The starting design is a 121-residue nanobody that sits against a largely helical face of its target, a DUF6894 domain-containing protein from Sphingomonas. All structures and outcomes here are computed, and none has been confirmed by experiment.

Target sequence: MPAYRFRLCTPDHHPHTAERRELPDLRQALIAGHSLARALLRHRNGRTPVRGSLDIEDDGDQPVARILLADLARQLS

Starting nanobody: QVQLVETGGGLVQPGGSLRLSCTASGYTSDDVLMNWVRQAPGKGLEWLSGIWVLLNSTYYVDSVKGRFTISRDNAKNTLYLQMNSLQPDDTAVYFCARNDLNTPSDEYSYWGQGTQVTVSS

Computed backbone of the complex, before any changes:
């Protein structure tokens, strides 16, 4: 089963912790990434801009998606 | 509650093009992933492309990048798949399908009935 890495990338010098999940395809990686990005926004107070992204990489360390947290926060508010 | 209806399928020669449409009716939301999925005869479902409507972000499986383009008309609540350079192994029933992202699940929430695409000389 393919694996994907989910990495929070922020300019605030947070540790680059990557969560690894085995998921069958990119669609399910996108669904998981959306859920993680929403959870991150709930913790940071949805009114405060979040600068950074949640990046999704495949097993070959190729970027397959980038979720800009500020854009998501604006659309959900 | 939500109905998805695909149109635009048909018979096309190799190298040809088709544009599929999917019109959504009933209760709709922008916090969704809208997808194109196909099923070739005797095979399983193959996810091809999706659009995250809220962010207008598009995604493709590698095998269709550069040939297929997903797009959406927000005013008409209609999803499109432009398919170029079609080959016989693109022959399948093509489905429009939706994932609701506010309650994430690995199952599609809604499906259309499908439209047949046949690529043959």
């Amino acid at each position: 089963m393919p694996a994907y890495r989910f990495r929070l990338c922020t300019p605030d010098h947070h540790p680059h912790t990557a969560e690894r999940r085995e998921l069958p395809d990119l669609r399910q990686a996108l669904i998981a990434g959306h859920s993680l990005a929403r959870a991150l926004l709930r913790h940071r107070n949805g009114r405060t801009p979040v600068r950074g992204s949640l990046d999704i990489e495949d097993d070959g360390d190729q970027p397959v998606a980038r979720i800009l947290l500020a854009d998501l926060a604006r659309q959900l508010s | 509650q939500v109905q998805l209806v695909e149109t635009g399928g048909g018979l096309v020669q190799p190298g040809g093009s088709l544009r599929l449409s999917c019109t959504a009716s009933g209760y709709t939301s922008d916090d969704v992933l809208m997808n194109w999925v196909r099923q070739a005869p005797g095979k399983g479902l193959e996810w091809l492309s999706g659009i995250w409507v809220l962010l207008n972000s598009t995604y493709y499986v590698d095998s269709v990048k550069g040939r297929f383009t997903i797009s959406r008309d927000n005013a008409k609540n209609t999803l499109y798949l432009q398919m170029n350079s079609l080959q016989p192994d693109d022959t399948a029933v093509y489905f429009c399908a939706r994932n609701d992202l506010n309650t994430p699940s690995d199952e599609y929430s809604y499906w259309g009935q499908g439209t047949q695409v046949t690529v043959s000389s």

Residues are numbered sequentially along each chain, without an antibody numbering scheme. The nanobody's CDR3 loop gathers around target Arg27, which makes hydrogen bonds with binder Asn99, Tyr108 and the backbone of Asp106. Binder Leu33 and Trp47 lean on the same arginine.

CDR2 supplies much of the packing. Its Trp52 rests on target His34 and Ile67, Leu54 on target Gln75 and Leu76, Leu55 on target Asp71, and Tyr59 on target Leu26, Leu30 and Ala65. From CDR1, Asp31 forms a salt bridge with target Arg38 and a hydrogen bond with target His34.

Each trial mutates the binder and compares it with the baseline, the best design so far.

Trial 1 makes Trp52→His and Asn99→Phe, and as a result much of the predicted affinity is lost. Histidine offers target His34 and Ile67 a smaller, more polar ring, while phenylalanine cannot replace asparagine's hydrogen bond to target Arg27. The variant has no reliable modelled position on the target, so either mutation could be responsible. The start remains the baseline.

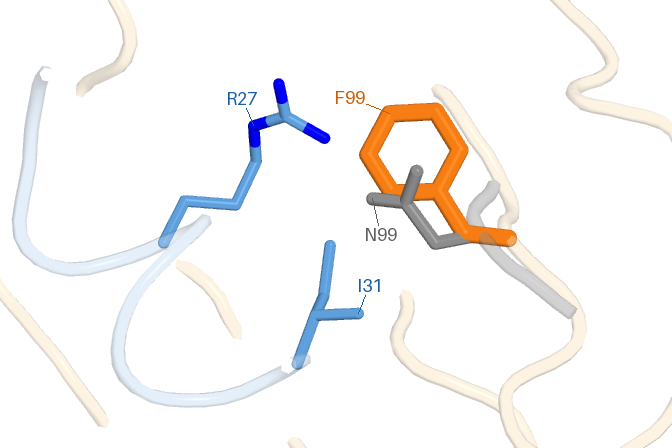
Asn99→Phe beside target Arg27 and Ile31, with the variant laid onto the earlier pose, the old side chain gray, the new one orange and target residues blue. The close-ups each come from a single predicted structure, whose polar contacts are dashed; the text counts only contacts that most of the models share.

When it comes to Asp31→Thr and Trp52→Leu in trial 2, predicted binding gets worse, and the pair is dropped. Threonine lacks the charge that paired with target Arg38, and leucine has less surface to lay against target His34 and Ile67. Both are plausible costs, though the new complex is too uncertain to show either.

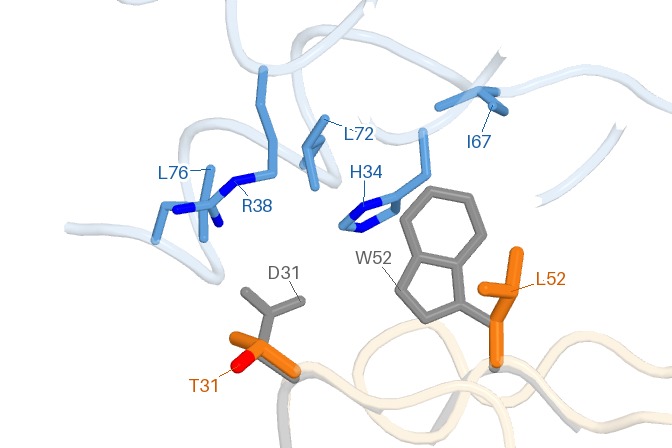
Asp31→Thr and Trp52→Leu with target His34, Arg38, Ile67, Leu72 and Leu76.

In trial 3, Asn99→His and Asp106→Pro are predicted to strengthen binding. Histidine preserves the hydrogen bond to target Arg27 and the packing against Ile31. Proline gives up contact with target Gln28 but keeps the backbone bond to Arg27. Elsewhere, binder Trp52 reaches target Leu72, and binder Leu33 leaves Arg27. These small shifts do not clearly explain the gain. Both mutations enter the baseline.

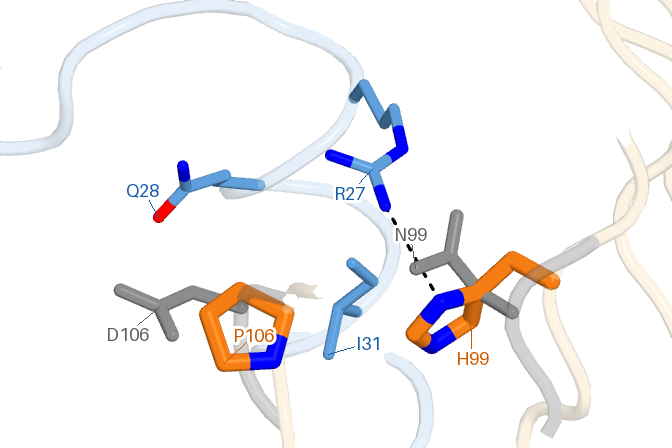
Asp106→Pro and Asn99→His beside target Arg27, Gln28 and Ile31.

With Tyr59→Phe and Pro106→Gln in trial 4, modelled affinity is essentially neither gained nor lost, so the baseline stands. Phenylalanine covers target Leu30 and Ala65 as tyrosine did, suggesting that the hydroxyl is dispensable. Glutamine retains the bond to target Arg27, as one might expect of a contact made through the backbone.

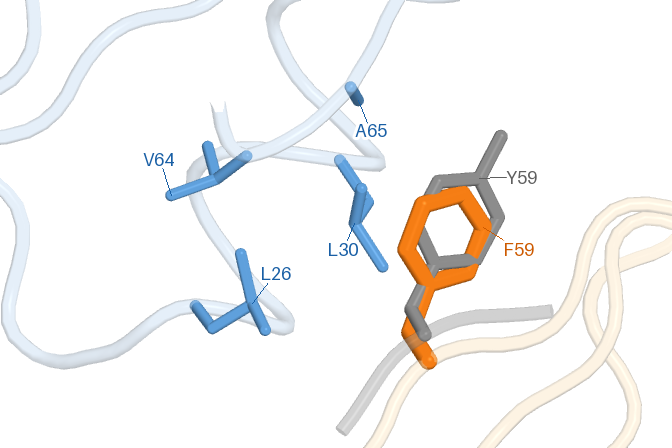
Tyr59→Phe with target Leu26, Leu30, Val64 and Ala65.

Trial 5 turns to Asp31→Gly and Leu54→Gln, and predicted binding gets much worse. Glycine removes the side chain that engaged target His34 and Arg38. Glutamine puts a polar amide where leucine lay against target Gln75 and Leu76. No dependable pose emerges to separate these effects, and neither mutation is kept.

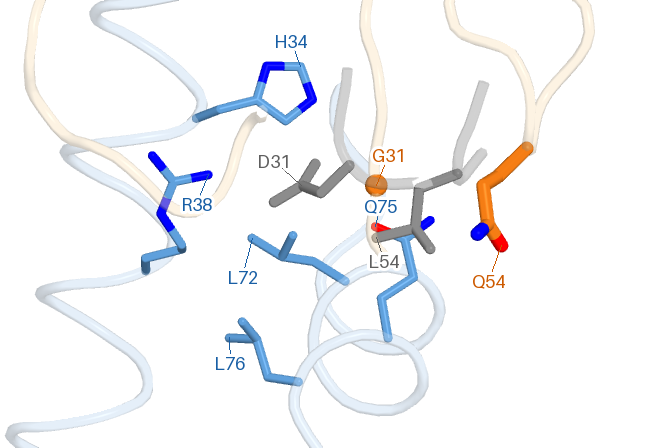
Leu54→Gln and Asp31→Gly with target His34, Arg38, Leu72, Gln75 and Leu76.

In trial 6, Asn35→His and Leu54→Asp are predicted to weaken binding sharply. Binder Asn35 only grazed target Arg27, but a larger ring might crowd its surroundings. Aspartate at 54 brings a charge toward target Leu76, and burying a charge without a partner is usually costly. Both explanations are inferences, since the variant cannot be placed with confidence. The baseline holds.

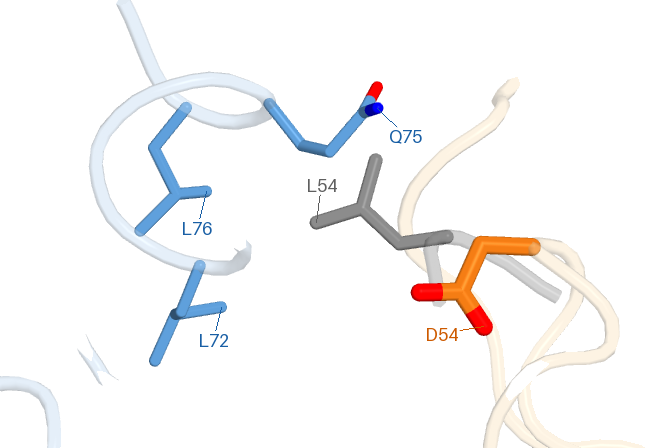
Leu54→Asp laid onto the earlier pose, near target Leu72, Gln75 and Leu76.

As a result of Asp31→Ser and Leu55→Asn in trial 7, a great deal of computed affinity is lost. Serine cannot form the salt bridge to target Arg38, and asparagine is probably a poorer match for target Leu72, which the binder's leucine touched along with Asp71. The binding geometry is unresolved, and the pair is discarded. Every replacement of binder Asp31 has accompanied a loss, though always alongside another mutation.

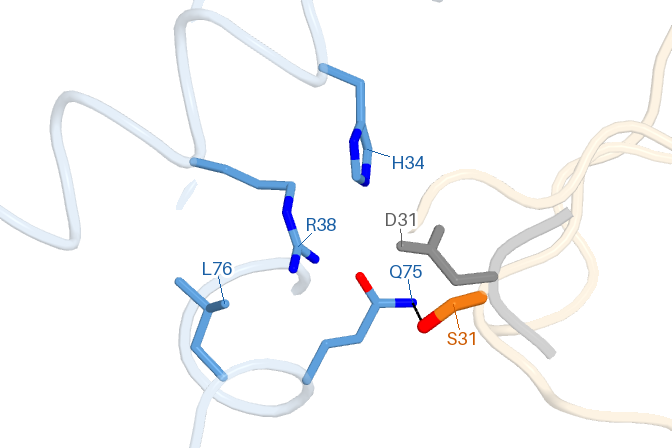
Asp31→Ser with target His34, Arg38, Gln75 and Leu76.

Now, when it comes to Pro106→Asp in trial 8, predicted binding stays about where it was. The restored aspartate keeps the backbone bond to target Arg27 and adds packing and a hydrogen bond with target Gln28, to no evident benefit. This variant differs from the start only by His99, which suggests that histidine supplied most of the gain in trial 3. Proline stays in the baseline.

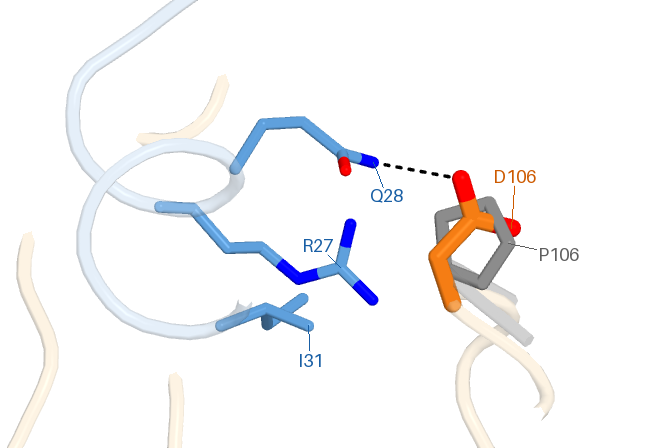
Pro106→Asp beside target Arg27, Gln28 and Ile31.

Trial 9 combines Thr58→Pro and Asn102→Gly, which are predicted to weaken binding greatly. Binder Thr58 had no consistent contact with the target, but proline could distort the backbone next to binder Tyr59. Glycine removes the side chain at a position that hydrogen-bonded to target Arg38, and it may loosen CDR3. Without a trustworthy pose the cause stays open, and the baseline is unchanged.

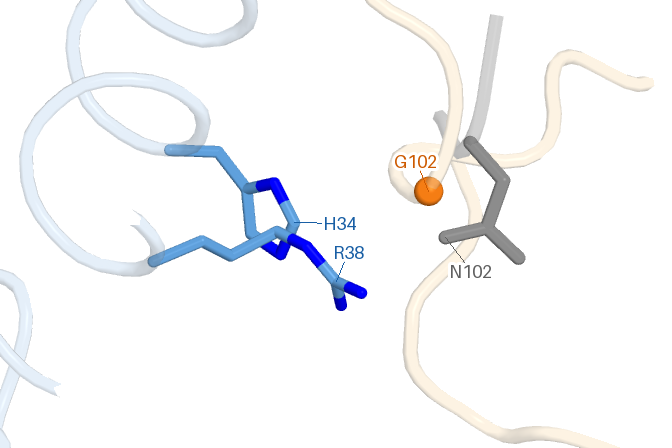
Asn102→Gly near target His34 and Arg38.

As a result of Trp52→Phe in trial 10, predicted affinity is gained. The smaller ring stays on target His34 and trades Ile67 and Leu72 for Leu30. Binder Leu33 picks up target Ile31, while some other contacts fade, including the hydrogen bond from binder Asp31 to target His34. The mutation comes alone, so the credit is its own: a compact hydrophobic ring may simply fit better against this helix. Phe52 joins the baseline.

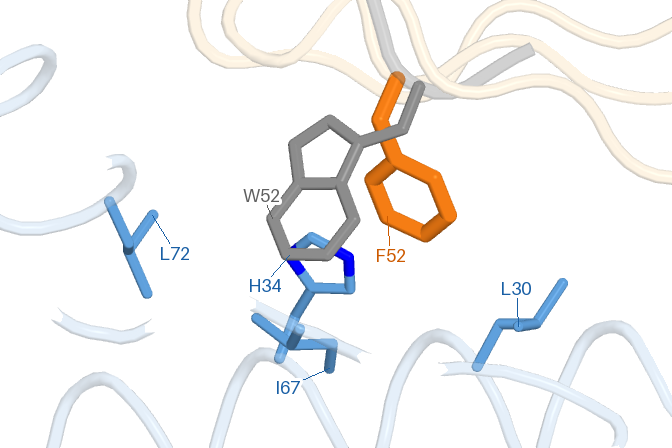
Trp52→Phe among target Leu30, His34, Ile67 and Leu72.

For Phe52→Leu and His99→Asp in trial 11, modelled binding stays roughly level. Leucine loses target Leu30 and only brushes His34. Aspartate keeps histidine's contact with target Ile31 and adds a salt bridge to Arg27, although binder Tyr108 loses its hydrogen bond to that arginine. Better charge pairing may be offsetting poorer packing. Neither mutation is carried forward.

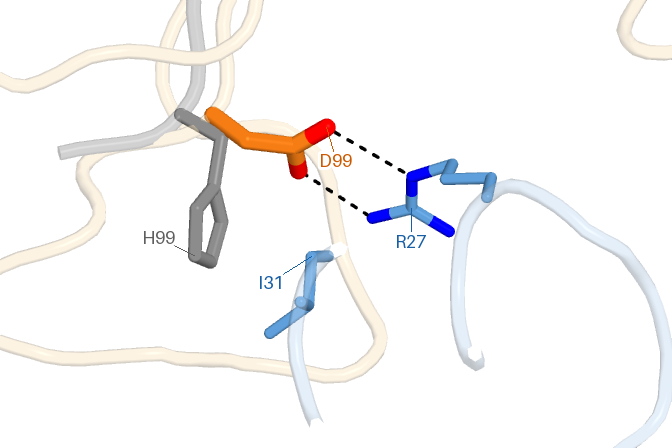
His99→Asp beside target Arg27 and Ile31.

In trial 12, His99→Asn and Pro104→Gly are predicted to strengthen binding. In the baseline with Phe52, binder His99 touches target Ile31 but no longer bonds to Arg27, whereas asparagine does both. Pro104 had no lasting target contact, and glycine merely skims target Ile31 and Ser35. Its flexibility may help the loop settle, as binder Pro106 now meets target Gln28. The credit cannot be divided, and both mutations enter the baseline.

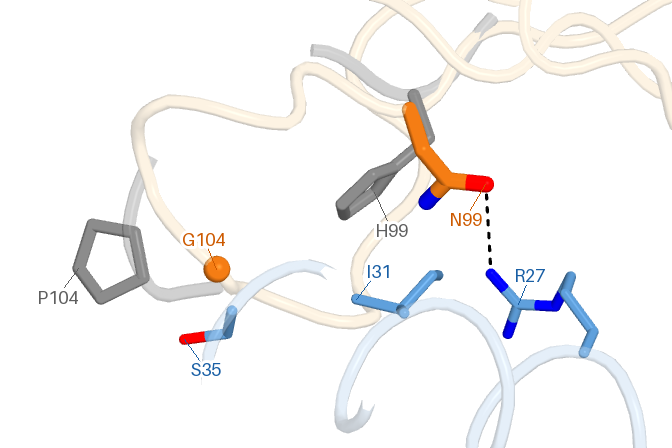
His99→Asn and Pro104→Gly with target Arg27, Ile31 and Ser35.

Trial 13 makes Phe52→Gln and Leu55→Lys, and much of the expected affinity is lost. Phenylalanine lay against target Leu30 and His34, and leucine against target His34, Asp71 and Leu72. Lysine could in principle pair with Asp71, but no convincing complex is predicted. This patch probably prefers hydrophobic partners, which the baseline retains.

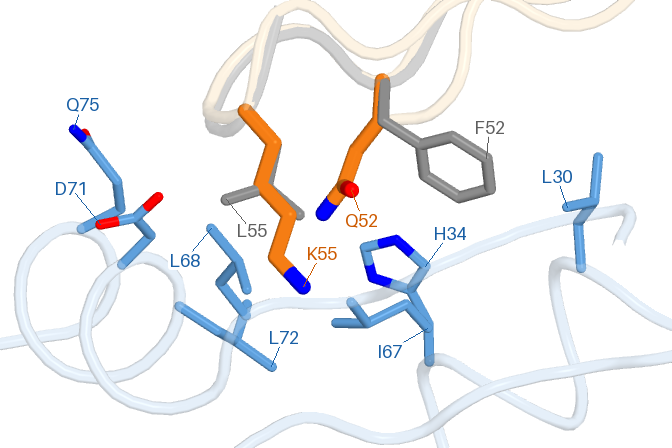
Leu55→Lys and Phe52→Gln laid onto the earlier pose, with target residues including Leu30, His34, Asp71 and Leu72.

When it comes to Asn102→Val and Ser105→Phe in trial 14, predicted binding stays much as it was. Before and after, position 102 makes only glancing contact with target Arg38, and position 105 with target Ile31. Extra hydrophobic surface seems to achieve little where it is hardly pressed against the target. The baseline stays.

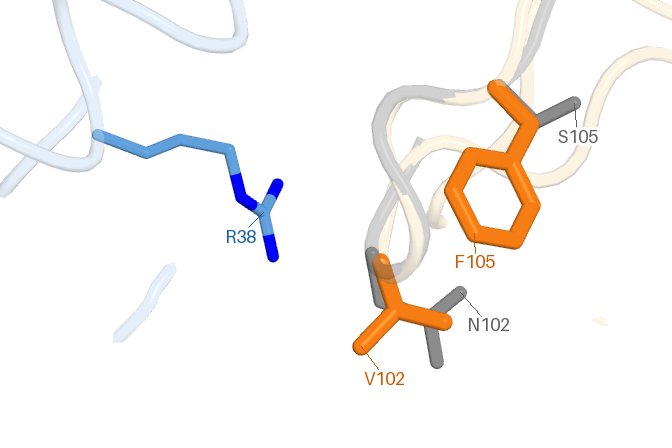
Asn102→Val and Ser105→Phe with target Arg38.

In trial 15, Tyr108→Ser is predicted to weaken binding severely. Tyrosine both lay against target Arg27 and hydrogen-bonded to it, while the short serine makes no stable target contact. Binder Pro106 also loses its hold on target Arg27 and Gln28, and new packing elsewhere does not compensate. This single mutation suggests that the tyrosine anchors the neighboring stretch of CDR3, and Tyr108 remains in the baseline.

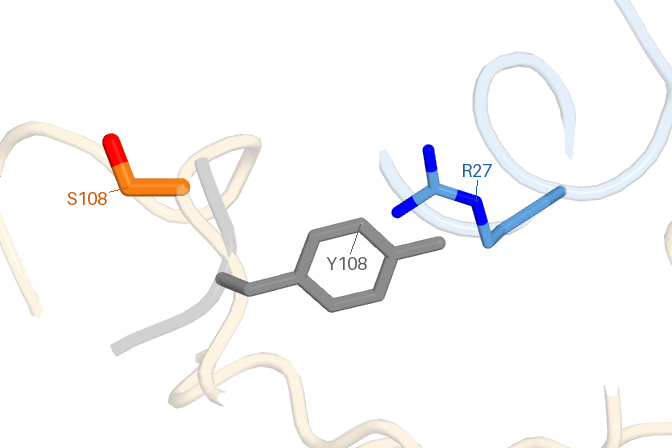
Tyr108→Ser with target Arg27.

As a result of Tyr59→Met and Pro106→His in trial 16, predicted affinity falls steeply. Flexible methionine replaces the flat ring on target Leu30 and Ala65, and histidine adds bulk near target Arg27 and Gln28. Position 106 has tolerated aspartate and glutamine, which casts some suspicion on the lost ring. However, the pose is uncertain and histidine is not tested alone. Both mutations are set aside.

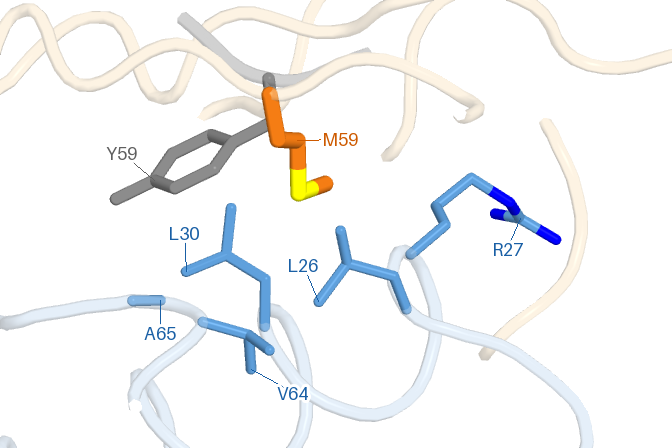
Tyr59→Met with target Leu26, Arg27, Leu30, Val64 and Ala65.

Trial 17 turns to Pro106→Asp and Tyr108→Asp, and modelled binding gets far worse. Acidic side chains might seem natural partners for target Arg27, yet neither aspartate holds on to the target, and the hydrogen bonds both positions made to that arginine disappear. Given trials 8 and 15, losing the tyrosine is the likelier cause. The baseline is kept.

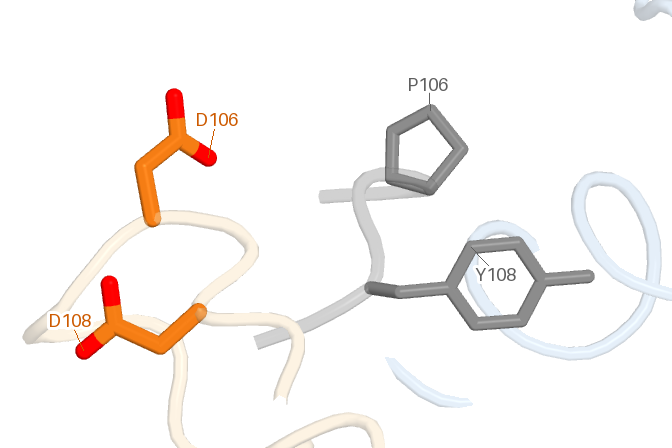
Pro106→Asp and Tyr108→Asp, with the old binder laid onto the new pose.

The best design overall is the one from trial 12, which is predicted to bind far better than the start. It carries Trp52→Phe, Pro104→Gly and Asp106→Pro, with position 99 back at its original asparagine.

Final nanobody: QVQLVETGGGLVQPGGSLRLSCTASGYTSDDVLMNWVRQAPGKGLEWLSGIFVLLNSTYYVDSVKGRFTISRDNAKNTLYLQMNSLQPDDTAVYFCARNDLNTGSPEYSYWGQGTQVTVSS

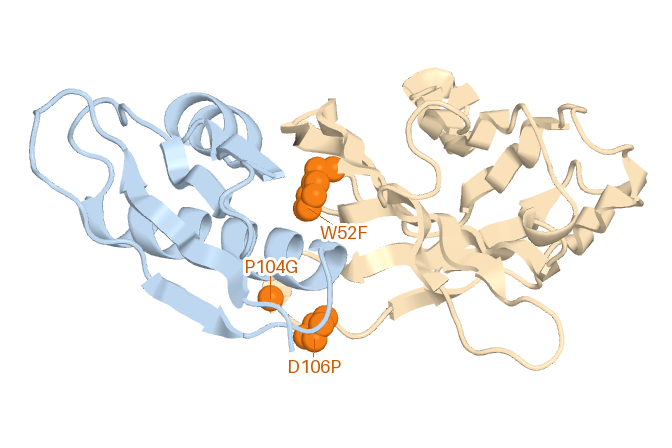
The whole final complex, with the target pale blue, the binder pale orange and the side chains that differ from the start as orange spheres.

The predictions favor a binder that surrounds target Arg27. The clearest requirement is binder Tyr108, whose ring and hydroxyl suit both the flat face and the polar edge of an arginine. Binder Leu33 and Trp47 add packing, Asn99 adds a hydrogen bond, and position 106 bonds through its backbone. Position 99 also accommodates histidine or aspartate in some settings, while proline, aspartate and glutamine perform similarly at 106. Glycine at 104 is favored together with Asn99.

Across target Leu30, His34, Ala65 and the helix from Asp71 to Leu76, the predictions favor hydrophobic side chains from CDR2. That means phenylalanine over tryptophan at binder position 52, leucines at 54 and 55, and tyrosine or phenylalanine at 59. They also favor keeping binder Asp31 opposite target Arg38, though the evidence for positions 31, 54, 55 and 59 comes from paired mutations.

The changes to avoid, by the same predictions, are shortening binder Tyr108, removing the charge at 31, and putting polar or charged side chains at 52, 54 or 55. Adding hydrophobic bulk at 102 and 105, on the fringe of the interface, brings no predicted benefit.